Substitutions in a minibinder against a Thiothrix HPt domain protein

A phenylalanine on a helix, with leucines, valines and polar side chains nearby, marks this site on an HPt domain-containing protein from Thiothrix.

Target sequence: MSNTPTPTMPLGNKLNPQQLSVFMRKMLPELNRDYATLDTLLQNQQWQAAARQAHKLLSVAKLLGLDAMLPLLLQLEAANPATRTEAFRNTLADTCQQQLEALSTLVIPPPT

Starting 86-residue minibinder: MTLKEGFKMFFKILREGTPNKDALAEIAANVFQQITGDKEVTAEDFKSLSNKNLVELLKEFYIFKRDAGEPGLELDEEEEALLKAQ

Modelled complex:
């Protein structure tokens, strides 16, 4: 049984369920793409570019209530040397995957 | 209405200090349409929110688009103060 935190989705207090679903269908692919960019930047040791990318992701994470992502993104935004390890990248990948999966269970994707 | 135009109108309303639900709801709908690409959402969908919640929603959307790199969303000193108010 997982004790993984669920996104809080603070927009749910301001958007009705239809609006929230529309918003999330736009945002999930962008979040995946932005994370992939961040991961690539970290693998290529582009620390300042990764900090800027983390700043972009931090705004989305706050908007969607991805609380498990916030401390990781804050360290990246600050270019903290602790973020320069493979262990950090693995933690980031696991956390991002868990948060995206949790978001997907809260929003029904459109039929293909 | 572009995102730049919508946010300029939003900060104009904040600067004037006289909240207008209809104007805020129209801006919120247009900004939402621009972010999502969905044209079915209208100002009527946002009128159930309080003026405070509309302002907070629009501030959240503004910060999101600015931090995502949307061009033309630079604020002057007064607008920065309005963004941080409340």
């Amino acid at each position: 049984m997982s004790n993984t935190p669920t996104p809080t989705m603070p927009l749910g207090n301001k958007l009705n369920p239809q609006q929230l679903s529309v918003f999330m269908r736009k945002m999930l692919p962008e979040l995946n793409r932005d994370y992939a960019t961040l991961d690539t930047l970290l693998q290529n040791q582009q620390w300042q570019a990764a900090a800027r990318q983390a700043h972009k992701l931090l705004s989305v994470a706050k908007l969607l209530g991805l609380d498990a992502m916030l401390p990781l993104l804050l360290q990246l935004e600050a270019a903290n040397p602790a973020t320069r390890t493979e262990a950090f990248r693995n933690t980031l990948a696991d956390t991002c995957q868990q948060q995206l999966e949790a978001l997907s269970t809260l929003v029904i994707p459109p039929p293909t | 209405m572009t995102l730049k135009e919508g946010f300029k109108m939003f900060f104009k309303i904040l600067r004037e200090g006289t909240p207008n639900k209809d104007a805020l709801a129209e801006i919120a709908a247009n900004v939402f349409q621009q972010i999502t690409g969905d044209k079915e959402v209208t100002a009527e969908d946002f009128k159930s929110l309080s003026n405070k919640n509309l302002v907070e929603l629009l501030k959240e959307f503004y910060i999101f688009k600015r931090d995502a790199g949307e061009p033309g969303l630079e604020l002057d000193e007064e607008e920065e103060a309005l963004l941080k108010a409340q």

All structures here are computed, and each substitution's effect is inferred from the predicted interface rather than measured. Every mutant is made from the working design, the best binder up to that point.

1. Does V41N, at a binder loop valine that only grazes target Q19, make the predicted association less stable? No, it becomes more stable, and this mutant is now the working design. The asparagine hydrogen-bonds to target Q18 and Q19, suggesting that an amide suits these glutamines better than a hydrocarbon does.

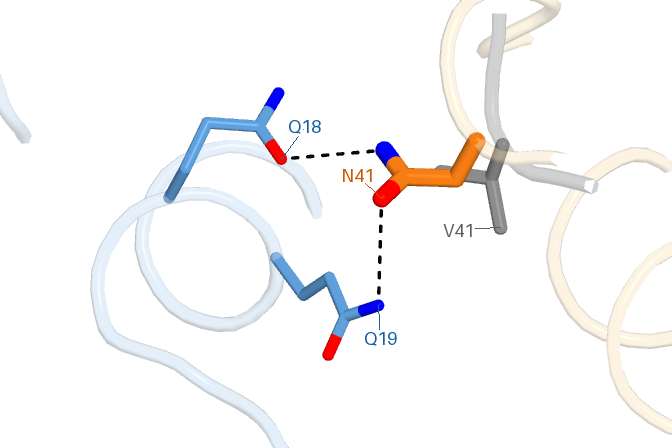
V41N beside target Q18 and Q19, with the old side chain gray, the new one orange and target residues blue. These views use one predicted model apiece and draw its polar contacts as dashes; some don't hold up in repeat predictions, and the text doesn't count them.

2. Binder F32, on helix 2, rests against target L15, Q19, V22 and F23, and binder E56 against target K14. Do F32E and E56L give the target a stronger predicted partner? No, a far weaker one. The binder sits differently, with E32 forming a salt bridge to target K14 and L56 meeting target V22, F23 and K26. A charge probably fits the phenylalanine's greasy patch poorly, though either substitution could contribute.

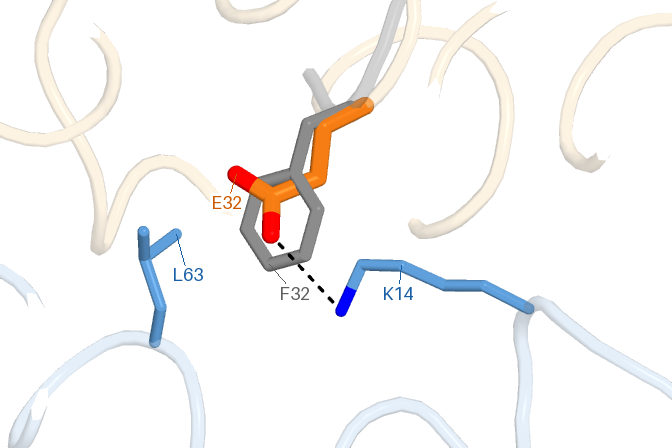
F32E with target K14 and L63, the old binder superimposed on the new pose.

3. Binder T18 has no steady target contact, E40 grazes target Q18, N41 hydrogen-bonds to target Q18 and Q19, and E60 forms a salt bridge with target K14. Do T18K, E40T, N41I and E60M impair predicted binding? Yes, severely, and the mutant cannot be placed reliably on the target. Removing both the amide at 41 and the charge at 60 is a plausible cause.

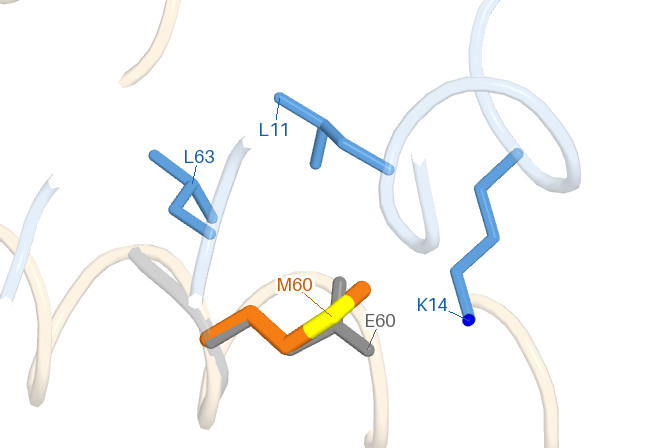
E60M overlaid on the earlier pose, near target L11, K14 and L63.

4. Binder I35, T36 and F61 all touch target F23, while D67 brushes target H55 and S59. Which way does predicted affinity move with I35Q, T36E, F61Y and D67Y? Sharply downward, with no dependable arrangement of the complex. Surrounding the target's phenylalanine with more polar groups may be costly, but no one substitution can be blamed.

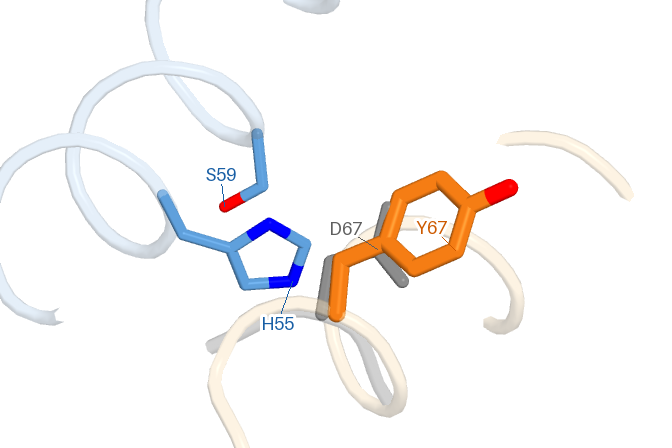
D67Y overlaid on the earlier pose, beside target H55 and S59.

5. Binder F32 and T36 share target V22 and F23, while N41 and F46 both meet target Q19. Do F32N, T36Y, N41Y and F46T make the modelled association less stable? Yes, much less, and the mutant's position is uncertain. It may suffer both from lost hydrophobic cover at 32 and from crowding by the tyrosines.

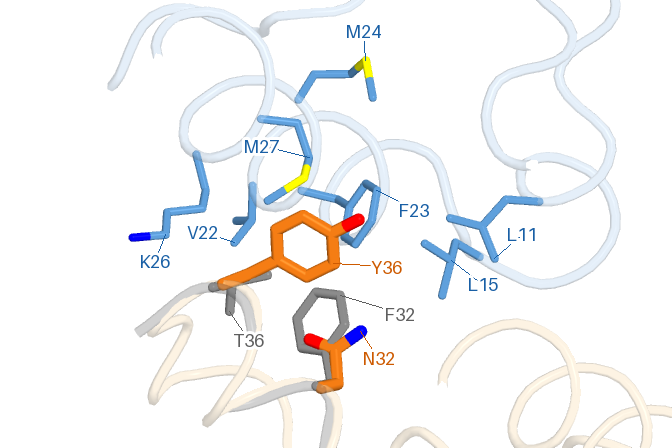
T36Y and F32N on the earlier pose, with target residues including L15, V22 and F23.

6. On binder helix 4, E60 pairs with target K14, and F64 lies against target M27, V60 and L63. Do E60D and F64L make a stronger predicted partner? Yes, and both enter the working design. D60 keeps the salt bridge and touches target L63, L64 adds target F23 to the old contacts, and binder D67 gains a hydrogen bond to target S59. The smaller side chains may let the helix settle more snugly, though their separate effects are unknown.

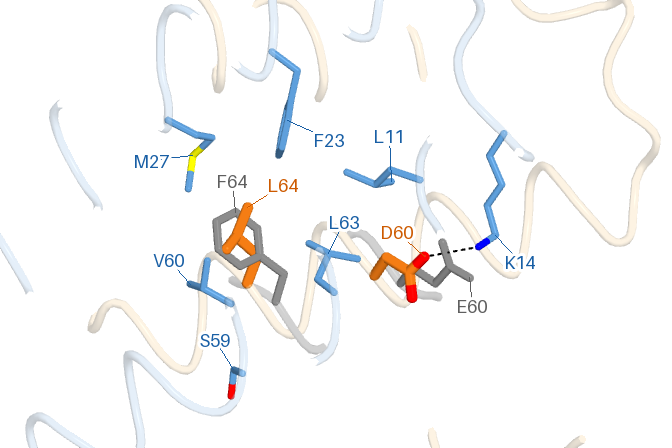
F64L and E60D among target residues including K14, F23, M27, V60 and L63.

7. Binder loop residue D38 touches target V22, and E56 touches target K14. Do D38L and E56Q impair computed binding? Yes, binding is impaired. Both replacements keep those neighbors, but binder N41 loses its hydrogen bond to target Q19. A shifted loop or the loss of negative charge near the lysine could be responsible.

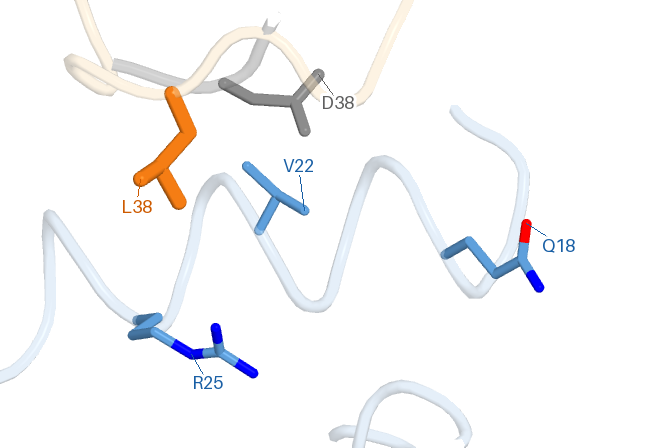
D38L with target Q18, V22 and R25.

8. Binder G6 has no steady target contact, N53 grazes target K14, D60 pairs with that lysine, and L64 nestles among target F23, M27, V60 and L63. Where does predicted affinity go with G6L, N53D, D60I and L64A? Far downward. D53 takes over the salt bridge and I60 meets target P10, L11 and L63, but A64 hardly reaches target L63. Alanine is probably too small for this hydrophobic patch, although it is not tested alone.

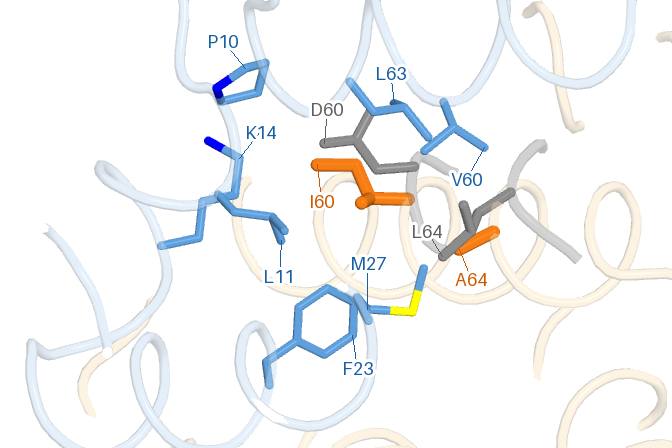
L64A and D60I with target residues including P10, L11, K14, F23 and L63.

9. Binder F32 now lies against target L15, Q19 and V22. Does F32N alone destabilize the predicted association? Yes, greatly, leaving no trustworthy pose. The loss belongs to this one position, where a small polar amide presumably cannot replace the ring's broad nonpolar surface.

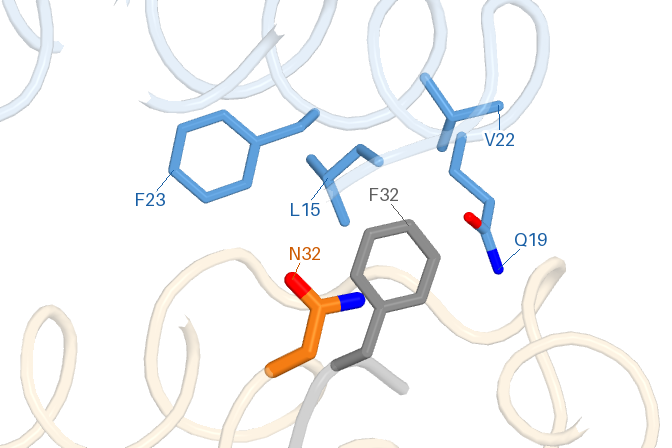
F32N with target L15, Q19, V22 and F23.

10. Does I63K, at a binder helix 4 residue that just brushes target S59, give the target a stronger predicted partner? No, a roughly equivalent one, so the working design stays as it is. The lysine makes the same faint contact, suggesting a tolerant position at the rim.

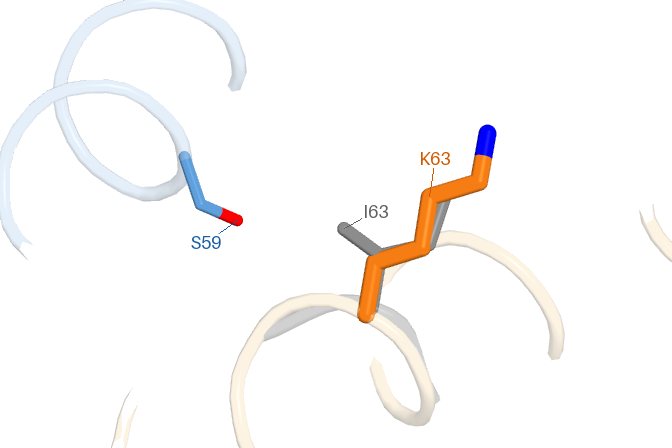
I63K beside target S59.

11. Binder F32, I35 and T36 together cover target L15, Q19, V22 and F23, while D45 grazes target Q19. Do F32H, I35L, T36S and D45P impair predicted binding? Yes, badly. H32 hydrogen-bonds to the backbone of target Q19 but leaves target V22. L35 keeps target F23 while S36 loses it, and binder N41 loses its bond to target Q18. The new hydrogen bond seems a poor trade for these contacts.

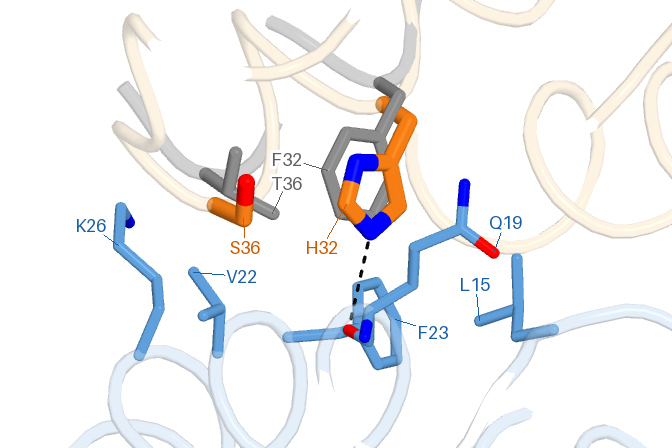
F32H and T36S with target L15, Q19, V22, F23 and K26.

12. Binder N41 hydrogen-bonds to target Q18 and Q19, and L57 leans on target K14 and L15. Which direction does computed affinity take with N41Y and L57V? Downward. V57 keeps the same neighbors, while Y41 lies against target Q19 and V22 without the amide's hydrogen bonds. Binder F32 also loses target L15, so the bulkier loop residue may disturb nearby packing.

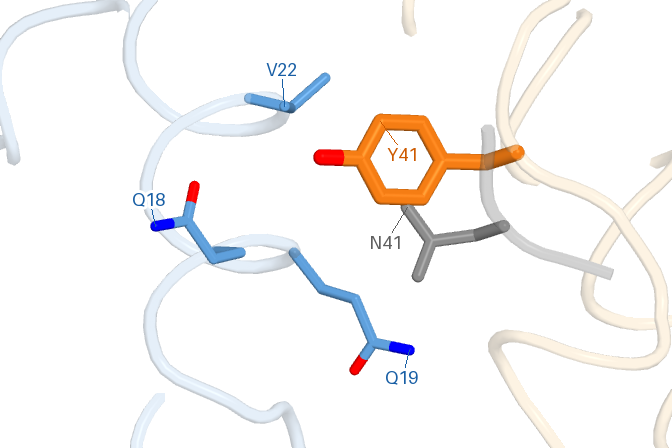
N41Y with target Q18, Q19 and V22.

13. Binder Q33 has no steady target contact, F46 on helix 3 touches target Q19, loop residue L49 touches target K14, and I63 brushes target S59. Do Q33K, F46H, L49V and I63K make the predicted association less stable? No, it becomes more stable, and all four join the working design. H46 hydrogen-bonds to target Q19, while the other three positions keep their contacts unchanged. Binder N53 gains a hydrogen bond to the backbone of target N13, and N41 loses the one to target Q18. The new bonds may explain the gain, but the credit cannot be assigned to one substitution.

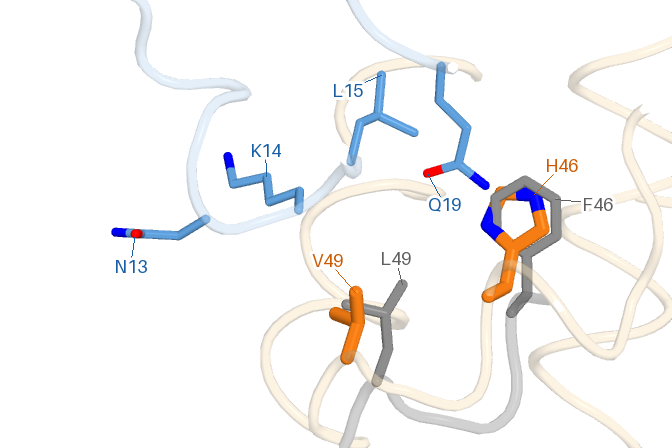
F46H and L49V with target N13, K14, L15 and Q19.

14. Does F32L, replacing the binder ring that covers target L15, Q19 and V22, make a stronger predicted partner? No, a much weaker one. The leucine reaches only target Q19. Hydrophobic character alone appears insufficient here, and the ring's size and flat shape probably matter too.

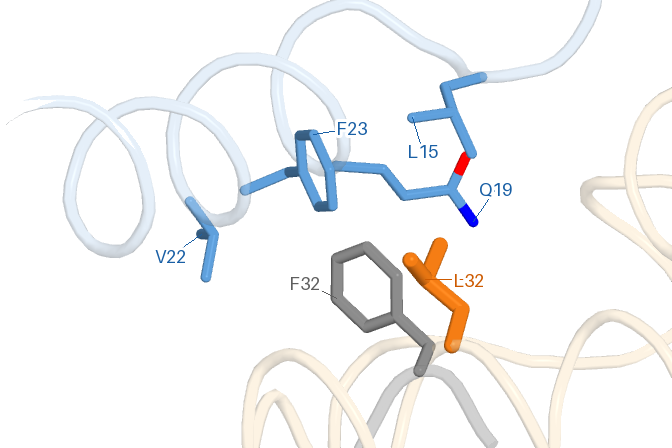
F32L with target L15, Q19, V22 and F23.

15. Binder K39 has no steady target contact, D45 skims target N16 and Q19, and N41 and N53 hydrogen-bond to target Q19 and the target N13 backbone, respectively. Do K39D, N41I, D45E and N53S impair modelled binding? Yes, they do. I41 rests against target Q18 and Q19, E45 remains peripheral, and S53 only grazes target N13 and K14. Losing the hydrogen bonds of both asparagines is the likely cost.

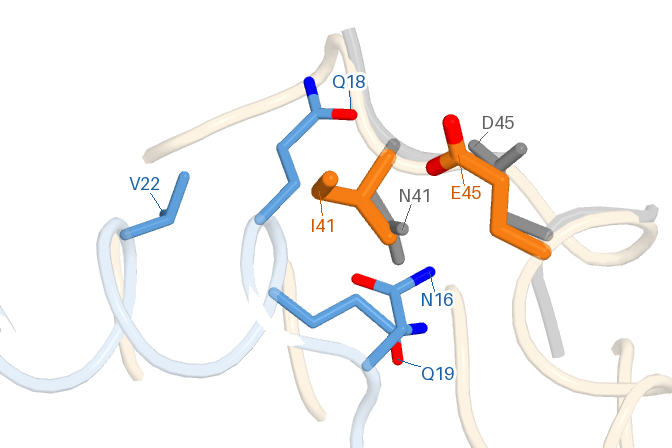
N41I and D45E with target N16, Q18, Q19 and V22.

16. Binder T36 touches target V22 and F23, H46 hydrogen-bonds to target Q19, D67 does so to target H55 and S59, and A68 meets target K56. Which way does expected affinity move with T36Y, H46S, D67Y and A68Q? Steeply downward, and no reliable pose emerges. With no contacts to inspect, crowding and lost hydrogen bonds are only possible explanations.

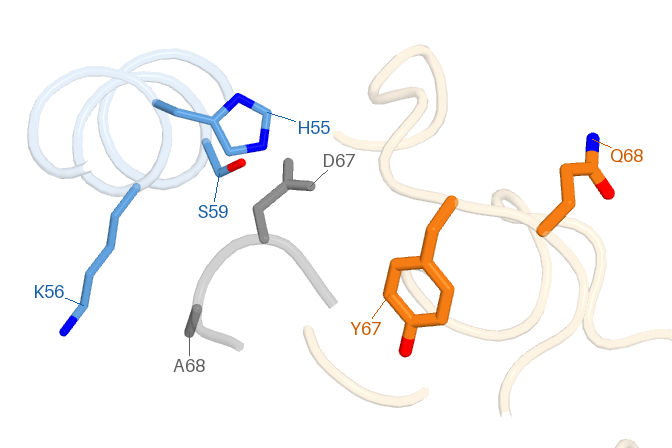
D67Y and A68Q overlaid on the earlier pose, near target H55, K56 and S59.

17. Binder F32 and T36 span target L15, Q19, V22 and F23, D45 skims target N16 and Q19, and V49 touches target K14. Do F32D, T36Y, D45N and V49S make the predicted association less stable? Yes, far less, and this mutant cannot be positioned with confidence. A short, charged side chain at 32 is a likely cause, given the single substitutions there, though the others may add to the loss.

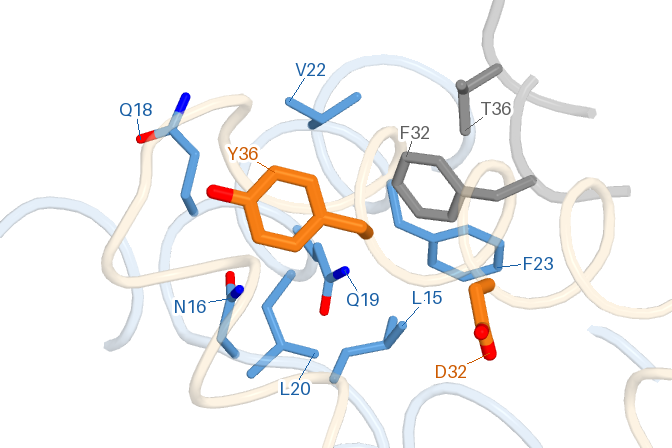
F32D and T36Y on the earlier pose, with target residues including L15, Q19, V22 and F23.

The best design overall is mutant 13, which carries V41N, E60D, F64L, Q33K, F46H, L49V and I63K. It is predicted to bind far better than the starting design, and its interface is modelled with confidence.

Final sequence: MTLKEGFKMFFKILREGTPNKDALAEIAANVFKQITGDKENTAEDHKSVSNKNLVELLKDFYKLKRDAGEPGLELDEEEEALLKAQ

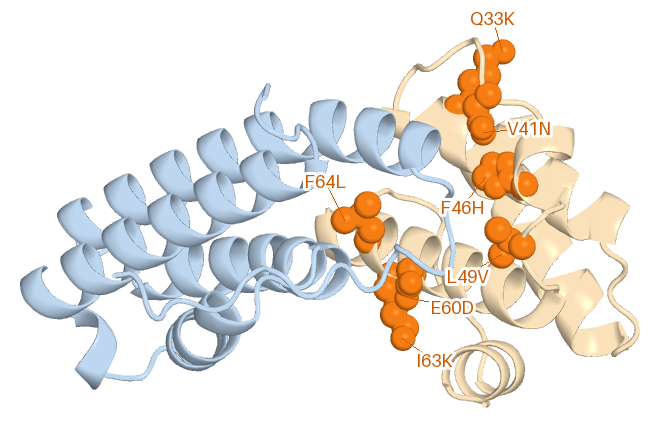
The final complex, with the target pale blue, the binder pale orange and side chains that differ from the start as orange spheres.

The predictions favor a hydrophobic center, with phenylalanine at binder position 32 covering target L15, Q19 and V22. Every mutant that replaces it fares far worse, even with leucine. Binder I35, T36, F61 and L64 surround target F23, and L64 also reaches target V60 and L63. Position 64 seems to need a substantial nonpolar side chain, though the evidence for these four positions comes from combined substitutions.

Around that center, the predictions favor matched polar groups. The best supported is binder N41, which shares target Q19 with binder H46. Binder N53 bonds to the target N13 backbone, D60 offers a negative charge to target K14, and D67 bonds to target H55 and S59. Binder position 63 accepts either isoleucine or lysine. Judging from mutants with several substitutions, the predictions argue against adding polarity around target F23, shrinking binder position 64 to alanine, placing tyrosine at binder position 36 or 67, and exchanging the amide at 41 for a hydrophobic or aromatic side chain.